# Side-chain replacements in a nanobody against a Nostoc DUF4440 protein

The target was a DUF4440 domain-containing protein from Nostoc.

Target sequence: MEITLIEQLEERLRQAMLKNDVSTLEELIANDLVFTTHTGELIDKQTDLEAHRSPIQKLVLLQAQQQRVQLYGNTAVVTVKMEVAGTLEGKAFAGIYRYTRVWASQPQENWQVVAGHVSEVL

Starting nanobody, numbered sequentially along the chain: QVQLVESGGGLVQAGGSLRLSCAASGYTDSFYIMGWFRQAPGKEREGVAAMILRSGVLLYADSVKGRFTISRDKGKNTVYLQMDSLKPEDTATYYCAAGNRIRIGSPSDHWGQGTQVTVSS

The predicted pose of the binder on its target:
């Protein structure tokens, strides 16, 4: 049951990222999010949301592969490989990225992303 | 074994058109993606347009959207870039690239030799 819930939340997150759906991203992302970019830069929730409001990245493909969910009490660790295509700062790109995300059960048993990291798969 | 050969470059006045071709040969595995990159003097190579061959998904840089069209000849392993309403800032060497995975733009991908496009004002 809980693994299925995390898989459903991951799909909601994927769709929200693909469509720049800031309302859904705001729901799914914890206020104290720490996200590490593929260049090692740390960004917070507000920076992430703003990037989707005035999108620097516009995606036409965001496809999940090899998704794994591991539960540790009130925490879930997800790894997933993403095929990505779109524009970044107006330039066409396509690549493969591996995400690690940490979901935590918040008060009232709402699950949110509290941490994440992405690396490019070469 | 795999060869990508570009053609169709040249000199054209602003507002004009050119059609680039990329013919692929010697390949027995399916390419996953084919695309066009360009590099102007003193600038980094940048992605212009690409096609994910299985799905038909098309990608365009913002600077060329509405002016350039990527297409494919089903009967041949040939990809085209129709370039309309050309501007002096489109002046660059244009390269065709093909990859076996969605990732493209790496030195390890298959690349053509490049064809020069020069747009005079």
């Amino acid at each position: 049951m809980e693994i299925t819930l995390i898989e459903q939340l991951e799909e909601r997150l994927r769709q929200a990222m693909l469509k720049n759906d800031v309302s859904t991203l705001e729901e799914l992302i914890a206020n104290d999010l720490v996200f590490t970019t593929h260049t090692g830069e740390l960004i917070d929730k507000q920076t992430d949301l703003e990037a989707h409001r005035s999108p620097i990245q516009k995606l036409v493909l965001l496809q999940a592969q090899q998704q794994r969910v591991q539960l540790y009490g009130n925490t879930a660790v997800v790894t997933v490989k993403m095929e990505v295509a779109g524009t970044l700062e107006g330039k066409a790109f396509a690549g493969i990225y591996r995400y690690t995300r940490v979901w935590a059960s918040q008060p009232q048993e709402n699950w949110q992303v509290v941490a994440g990291h992405v690396s490019e798969v070469l | 074994q795999v060869q990508l050969v570009e053609s169709g470059g040249g000199l054209v006045q602003a507002g004009g058109s050119l059609r680039l071709s990329c013919a692929a040969s010697g390949y027995t595995d399916s390419f996953y993606i084919m695309g066009w990159f360009r590099q102007a003097p003193g600038k980094e190579r940048e992605g212009v347009a690409a096609m994910i061959l299985r799905s038909g998904v098309l990608l365009y840089a913002d600077s060329v959207k509405g002016r350039f069209t990527i297409s494919r000849d089903k009967g041949k392993n040939t990809v085209y870039l129709q370039m309309d309403s050309l501007k002096p800032e489109d002046t660059a060497t244009y390269y065709c690239a093909a990859g076996n995975r969605i990732r493209i733009g790496s030195p390890s991908d298959h690349w053509g030799q490049g064809t020069q496009v020069t747009v005079s004002s």

All structures and effects described here were computed, by predicting each complex and assessing its interface, and none was measured.

## Variant 1: I52→W + R103→V

Replacing I52 in the binder's CDR2 with tryptophan and R103 in its CDR3 with valine was predicted to be harmful. In the starting design, I52 only grazed target L61 and A85, while R103 lay against target E120 and formed a salt bridge with it. The variant could not be placed reliably on the target, so its contacts were unknown. Either the bulky indole or the lost charge could have been responsible. The starting design remained the template, the best design so far and the basis for the next variant.

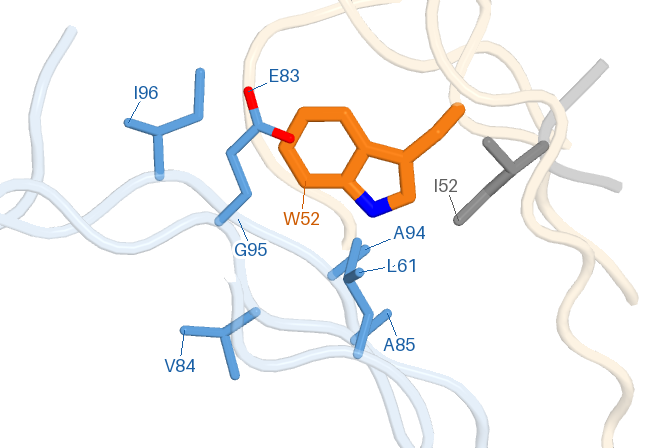
I52→W near target L61, A85 and A94, with the old side chain in gray, the new one in orange and target residues in blue. Each close-up shows one of several predicted models, with close polar atoms joined by dashes; the text follows the consensus of the predictions, so the two can differ.

## Variant 2: L59→M

The single CDR2 replacement L59→M was predicted to be harmful. Leucine had rested against target A85, whereas methionine gave no dependable binding arrangement. Both side chains are hydrophobic, so that property alone seemed insufficient here. The longer, more flexible methionine may have fitted this surface less well, and the template kept its leucine.

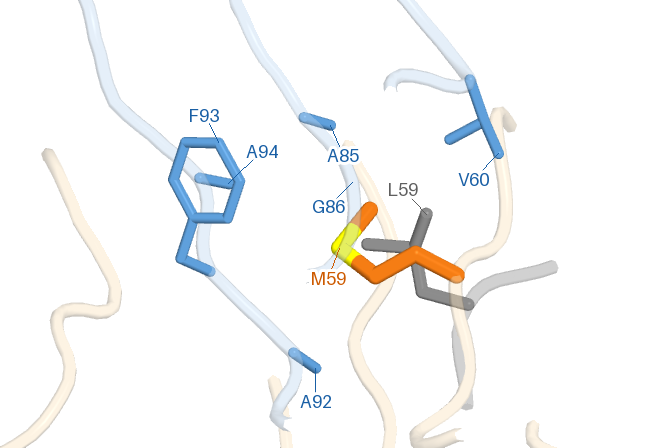
L59→M beside target V60, A85, G86 and A92.

## Variant 3: V57→L + R101→Q

Together, V57→L in CDR2 and R101→Q in CDR3 were predicted to be harmless, leaving the design about level with the template. V57 had only brushed target V60, and the longer leucine reached target L61. R101 had scarcely met target L122, while glutamine lay against target G95 and E120 and hydrogen-bonded to Y97 and the backbone of I96.

Elsewhere, binder I33 gained contact with target A94, and binder N100 formed hydrogen bonds to the target backbone at I96 and V121. Why these added contacts brought no net gain was unclear. The pair was not carried forward.

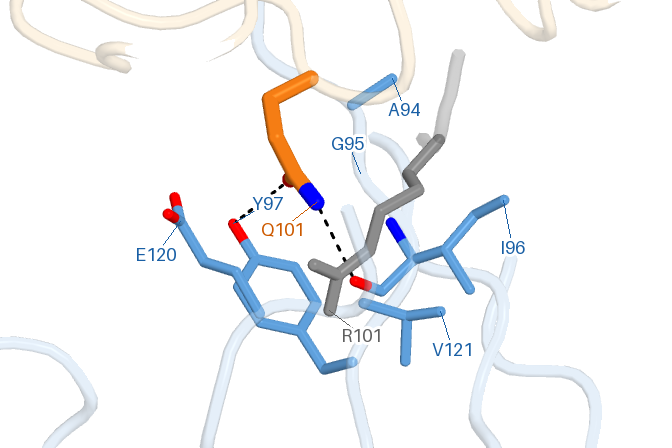
R101→Q among target G95, I96, Y97 and E120, with the old binder superimposed on the new pose.

## Variant 4: R101→P

A proline in place of binder R101 was predicted to be harmful, and the template stayed as it was. The arginine had made only marginal contact with target L122, yet the variant yielded no trustworthy complex. Proline restricts backbone rotation and has no amide hydrogen to donate, so it may have disturbed the shape of CDR3. A position with little direct contact can still matter through its backbone.

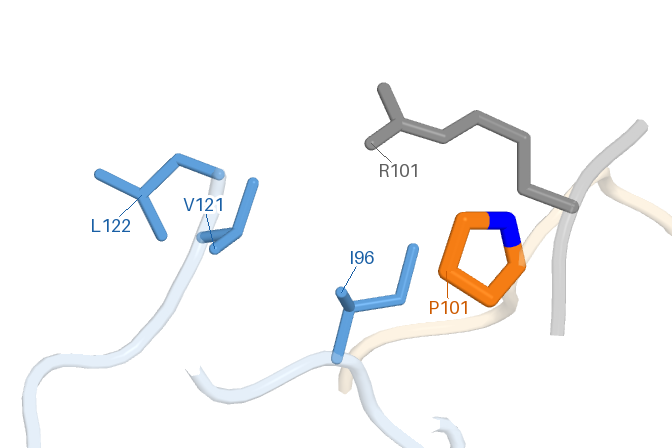
R101→P near target I96, V121 and L122, with the variant superimposed on the template's pose.

## Variant 5: L58→D + I102→H

The combination of L58→D in CDR2 and I102→H in CDR3 was predicted to be harmful and was dropped. L58 had no consistent partner on the target, and I102 only skimmed target A94. The variant's placement was uncertain, so contacts did not explain the result. Both replacements exchanged an aliphatic side chain for a more polar one, but their effects could not be separated.

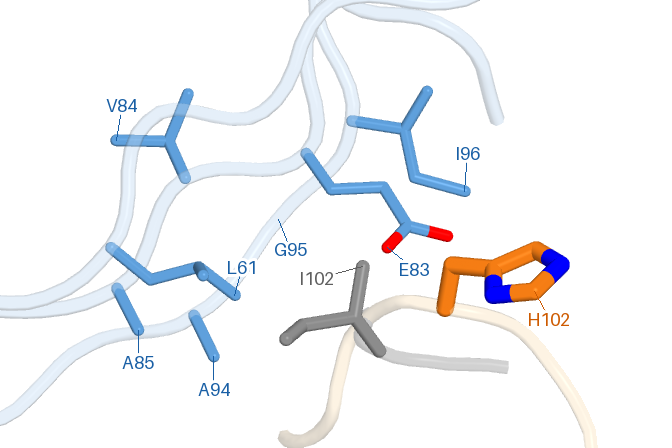
I102→H near target A85, A94, G95 and I96, with the variant overlaid on the template's pose.

## Variant 6: L59→V + R103→N

Introducing L59→V + R103→N into the binder was predicted to be helpful. Where leucine had met only target A85, valine lay against V60, A85, G86 and A92. Asparagine gave up the arginine's salt bridge with target E120 and hydrogen-bonded to target Y97 instead. Binder I33 also settled against target A94.

Alanine and glycine present a shallow surface, which a short, branched valine may have allowed the binder to approach more closely. Neither replacement was tested alone, however, so the gain belonged to the pair. This variant became the template.

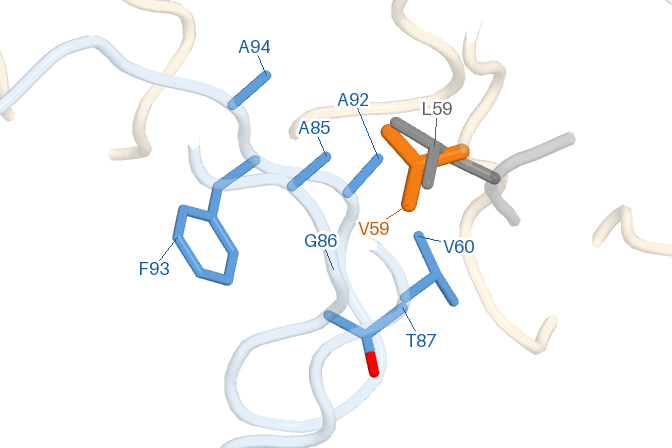
L59→V facing target V60, A85, G86 and A92.

## Variant 7: R101→Q

On the new template, R101→Q alone was predicted to be helpful. Binder R101 had by now formed a salt bridge with target E120. Glutamine lost that charge pairing but still touched E120, added contact with target G95, and hydrogen-bonded to the target backbone at I96 and V121.

An amide can both donate and accept hydrogen bonds, which probably suited this exposed backbone. The same replacement had brought no gain in variant 3, alongside V57→L and before positions 59 and 103 changed, so its value appeared to depend on the rest of the binder. Q101 was carried forward.

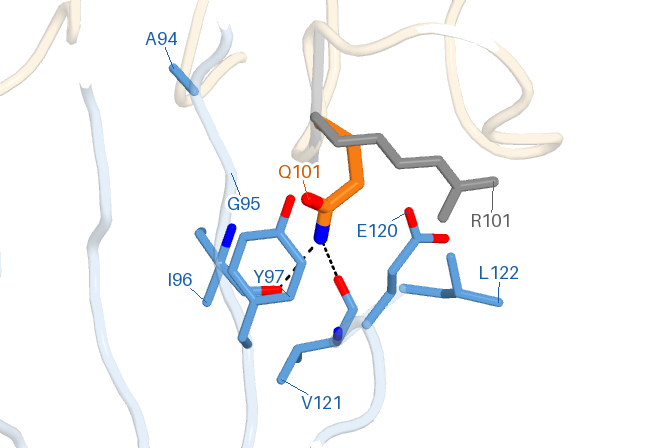
R101→Q with target G95, I96, E120 and V121.

## Variant 8: I102→F + P107→N

The CDR3 replacements I102→F + P107→N were predicted to be helpful, and both entered the template. Phenylalanine preserved the main-chain hydrogen bond that isoleucine had made with target A94 and added packing along target A92, F93 and A94. P107 had lightly touched target E120, while N107 had no lasting contact.

A broad aromatic ring covering the target strand was a plausible source of the gain. Removing the proline might also have relaxed the loop, and this variant could not distinguish the two effects.

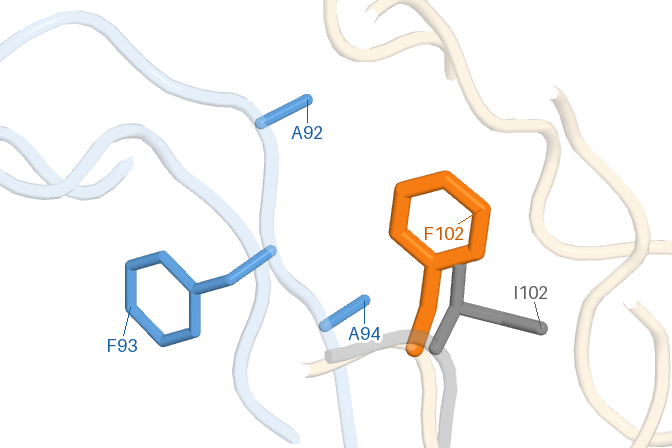
I102→F alongside target A92, F93 and A94.

## Variant 9: Y32→H + V59→H

Histidines in place of Y32 in CDR1 and V59 in CDR2 were predicted to be very harmful. In the template, Y32 lay across target E83, G95 and I96, and V59 sat against target A85, G86 and A92. No reliable arrangement emerged for the variant. Two packing sites had changed at once, one losing ring size and the other gaining bulk and polarity, and either could have contributed. The template was retained.

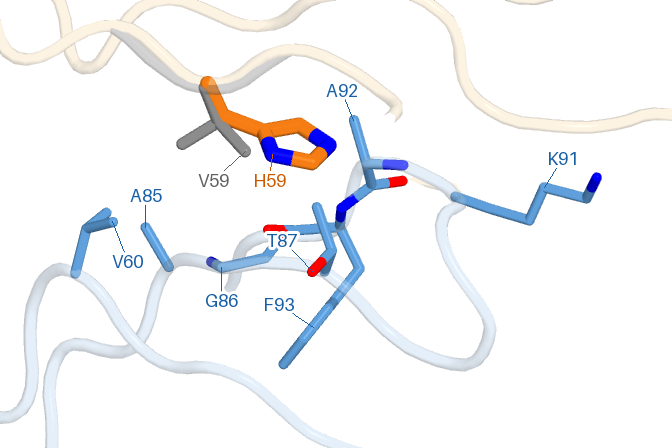
V59→H near target A85, G86 and A92, with the variant placed in the template's pose.

## Variant 10: Y32→L + V59→L

Leucines at the same binder positions, Y32→L + V59→L, were predicted to be harmful and were not kept. L32 held on to target I96 but lost E83 and G95, while L59 held on to target A85 but lost G86 and A92. The salt bridge between binder D62 and target K58 also disappeared. Thinner packing at both sites, together with that loss, could have accounted for the decline.

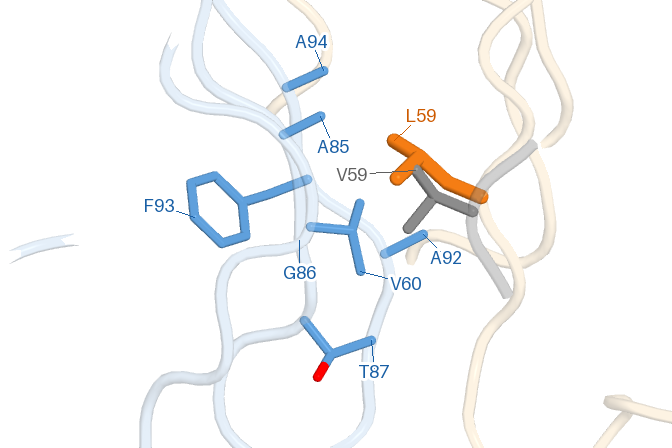
V59→L next to target A85, G86 and A92.

## Variant 11: F102→D

Exchanging binder F102 for aspartate was predicted to be very harmful. Phenylalanine had covered target A92, F93 and A94 while its backbone bonded to A94, and without it the binder had no well-defined position. Aspartate offers little nonpolar surface, and its charge is costly to bury, so it was probably a poor match for this hydrophobic stretch. This single replacement showed how sensitive the position was, and F102 stayed.

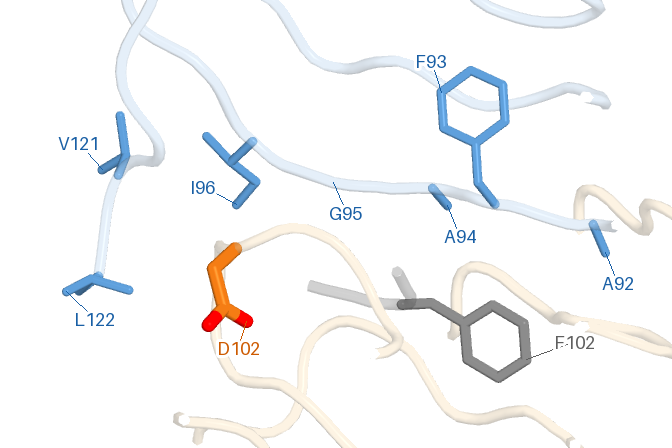
F102→D by target A92, F93 and A94, with the variant overlaid on the template's pose.

## Variant 12: Y32→L

By itself, the binder replacement Y32→L was predicted to be harmless. Of the tyrosine's target partners, E83, G95 and I96, leucine kept only I96, but binder I52 gained contact with target A85 and may have compensated. An aromatic ring thus seemed dispensable here, suggesting that the harm in variant 10 involved V59→L, alone or in combination. With nothing gained, the template kept Y32.

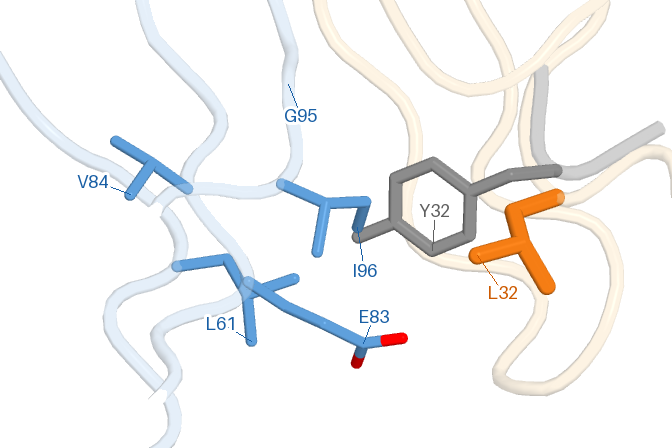
Y32→L near target E83, G95 and I96.

## Variant 13: V57→L + V59→L

Lengthening two CDR2 side chains through V57→L + V59→L was predicted to be harmless, and the template was unchanged. L57 rested on target L61, where valine had only grazed target V60. L59 again kept target A85 while losing G86 and A92. Binder I33 also lost target A94, and binder D62 lost its salt bridge with target K58.

Leucine at position 59 was therefore tolerable in some settings. The added packing from L57 may have offset its losses, whereas variant 10 had paired it with a further reduction in packing.

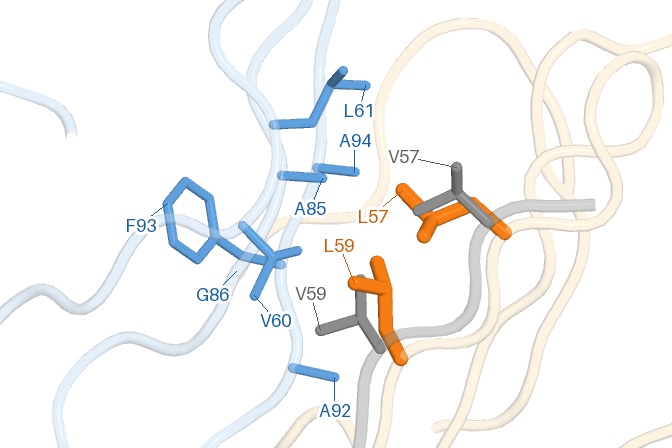
V57→L + V59→L with target V60, L61, A85, G86 and A92.

## Variant 14: N103→K + I104→P

The adjacent CDR3 replacements N103→K + I104→P were predicted to be harmless. Lysine traded the asparagine's hydrogen bond to target Y97 for one to target H38 and a salt bridge with target E120. Neither residue at binder position 104 engaged the target consistently. Farther away, binder R54 gained a salt bridge with target E83, while binder D62 lost its own with target K58. These polar exchanges appeared to cancel, and the pair was not adopted.

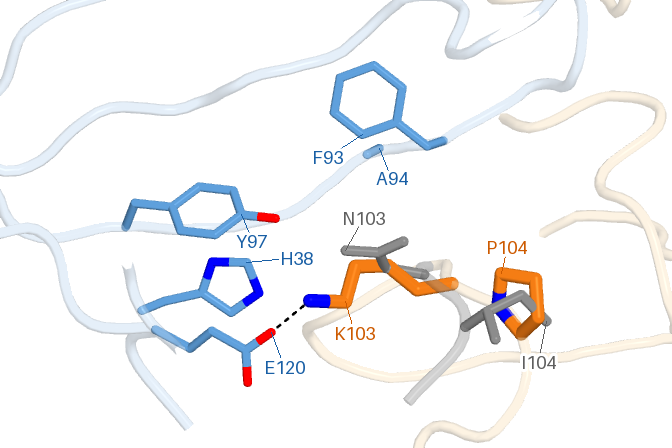
N103→K + I104→P near target H38, Y97 and E120.

## Variant 15: N103→K

Made alone, N103→K was predicted to be harmless but no improvement. Lysine again reached target H38 and E120 in place of Y97, and the bridge from binder D62 to target K58 was again absent. The proline in variant 14 was evidently not needed for this exchange. A salt bridge gained in one place can come with one lost elsewhere, and the template kept N103.

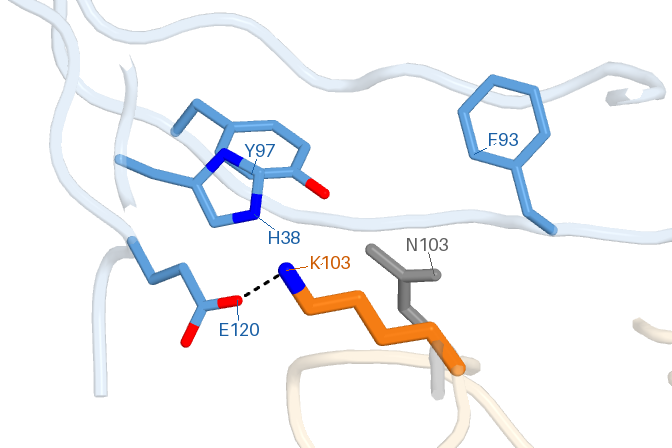
N103→K among target H38, F93, Y97 and E120.

## Variant 16: N107→E

Glutamate in place of binder N107 was predicted to be harmless, with no appreciable change. Neither side chain maintained contact with the target, which probably explained why the added charge mattered so little. The replacement was not carried forward.

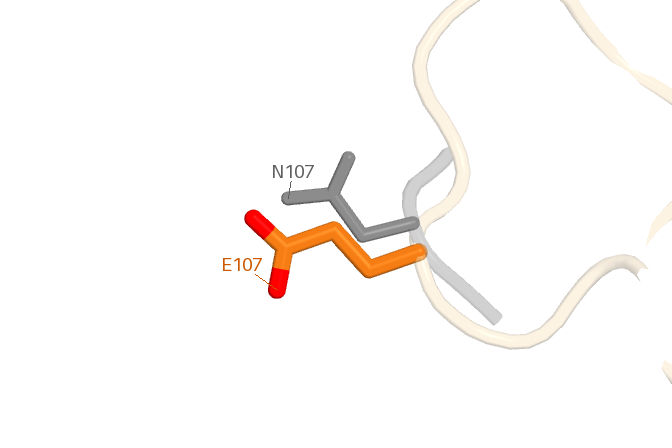
N107→E, with no target residue close enough to be drawn.

## The best design and what the target favored

The best design was variant 8, which carried L59→V + R101→Q + I102→F + R103→N + P107→N. It was predicted to be far better than the starting nanobody, although confidence in its modelled interface was moderate.

Final sequence: QVQLVESGGGLVQAGGSLRLSCAASGYTDSFYIMGWFRQAPGKEREGVAAMILRSGVLVYADSVKGRFTISRDKGKNTVYLQMDSLKPEDTATYYCAAGNQFNIGSNSDHWGQGTQVTVSS

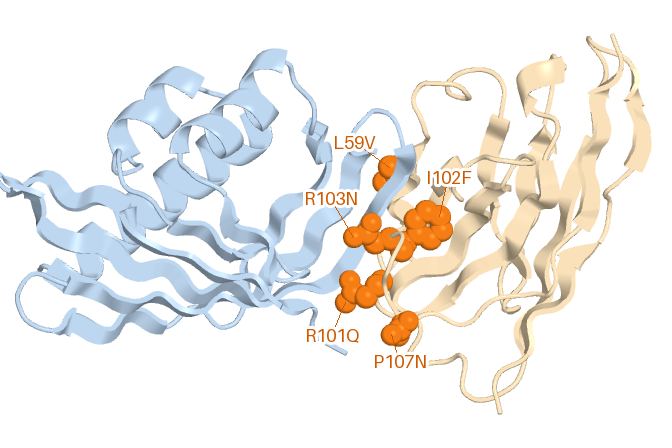
The whole final complex, with the target in pale blue, the binder in pale orange and the side chains that differ from the start as orange spheres.

The predictions favored a binder that lay close against the small side chains and exposed backbone of the target's strands. In CDR3, this meant a large hydrophobic side chain at position 102, where phenylalanine covered target A92 to A94, and glutamine at 101 to bond with the target backbone at I96 and V121. Binder position 103 accepted either asparagine, directed at target Y97, or lysine, directed at target H38 and E120. In CDR2, compact valine at 59 gave the broadest contact with target A85, G86 and A92, while CDR1 position 32 accepted tyrosine or leucine against target I96.

The binder's framework also contributed, although no replacement tested it. Its E46 and D62 formed salt bridges with target K91 and K58, respectively, and its G47 and D62 made main-chain hydrogen bonds with target A92 and G90.

The predictions disfavored methionine at binder position 59, proline at 101 and leucines at both 32 and 59, and they strongly disfavored aspartate at 102 and paired histidines at 32 and 59. Added charge at 103 or 107 brought no advantage. Overall, they favored close packing and hydrogen bonds to the target's backbone over additional salt bridges.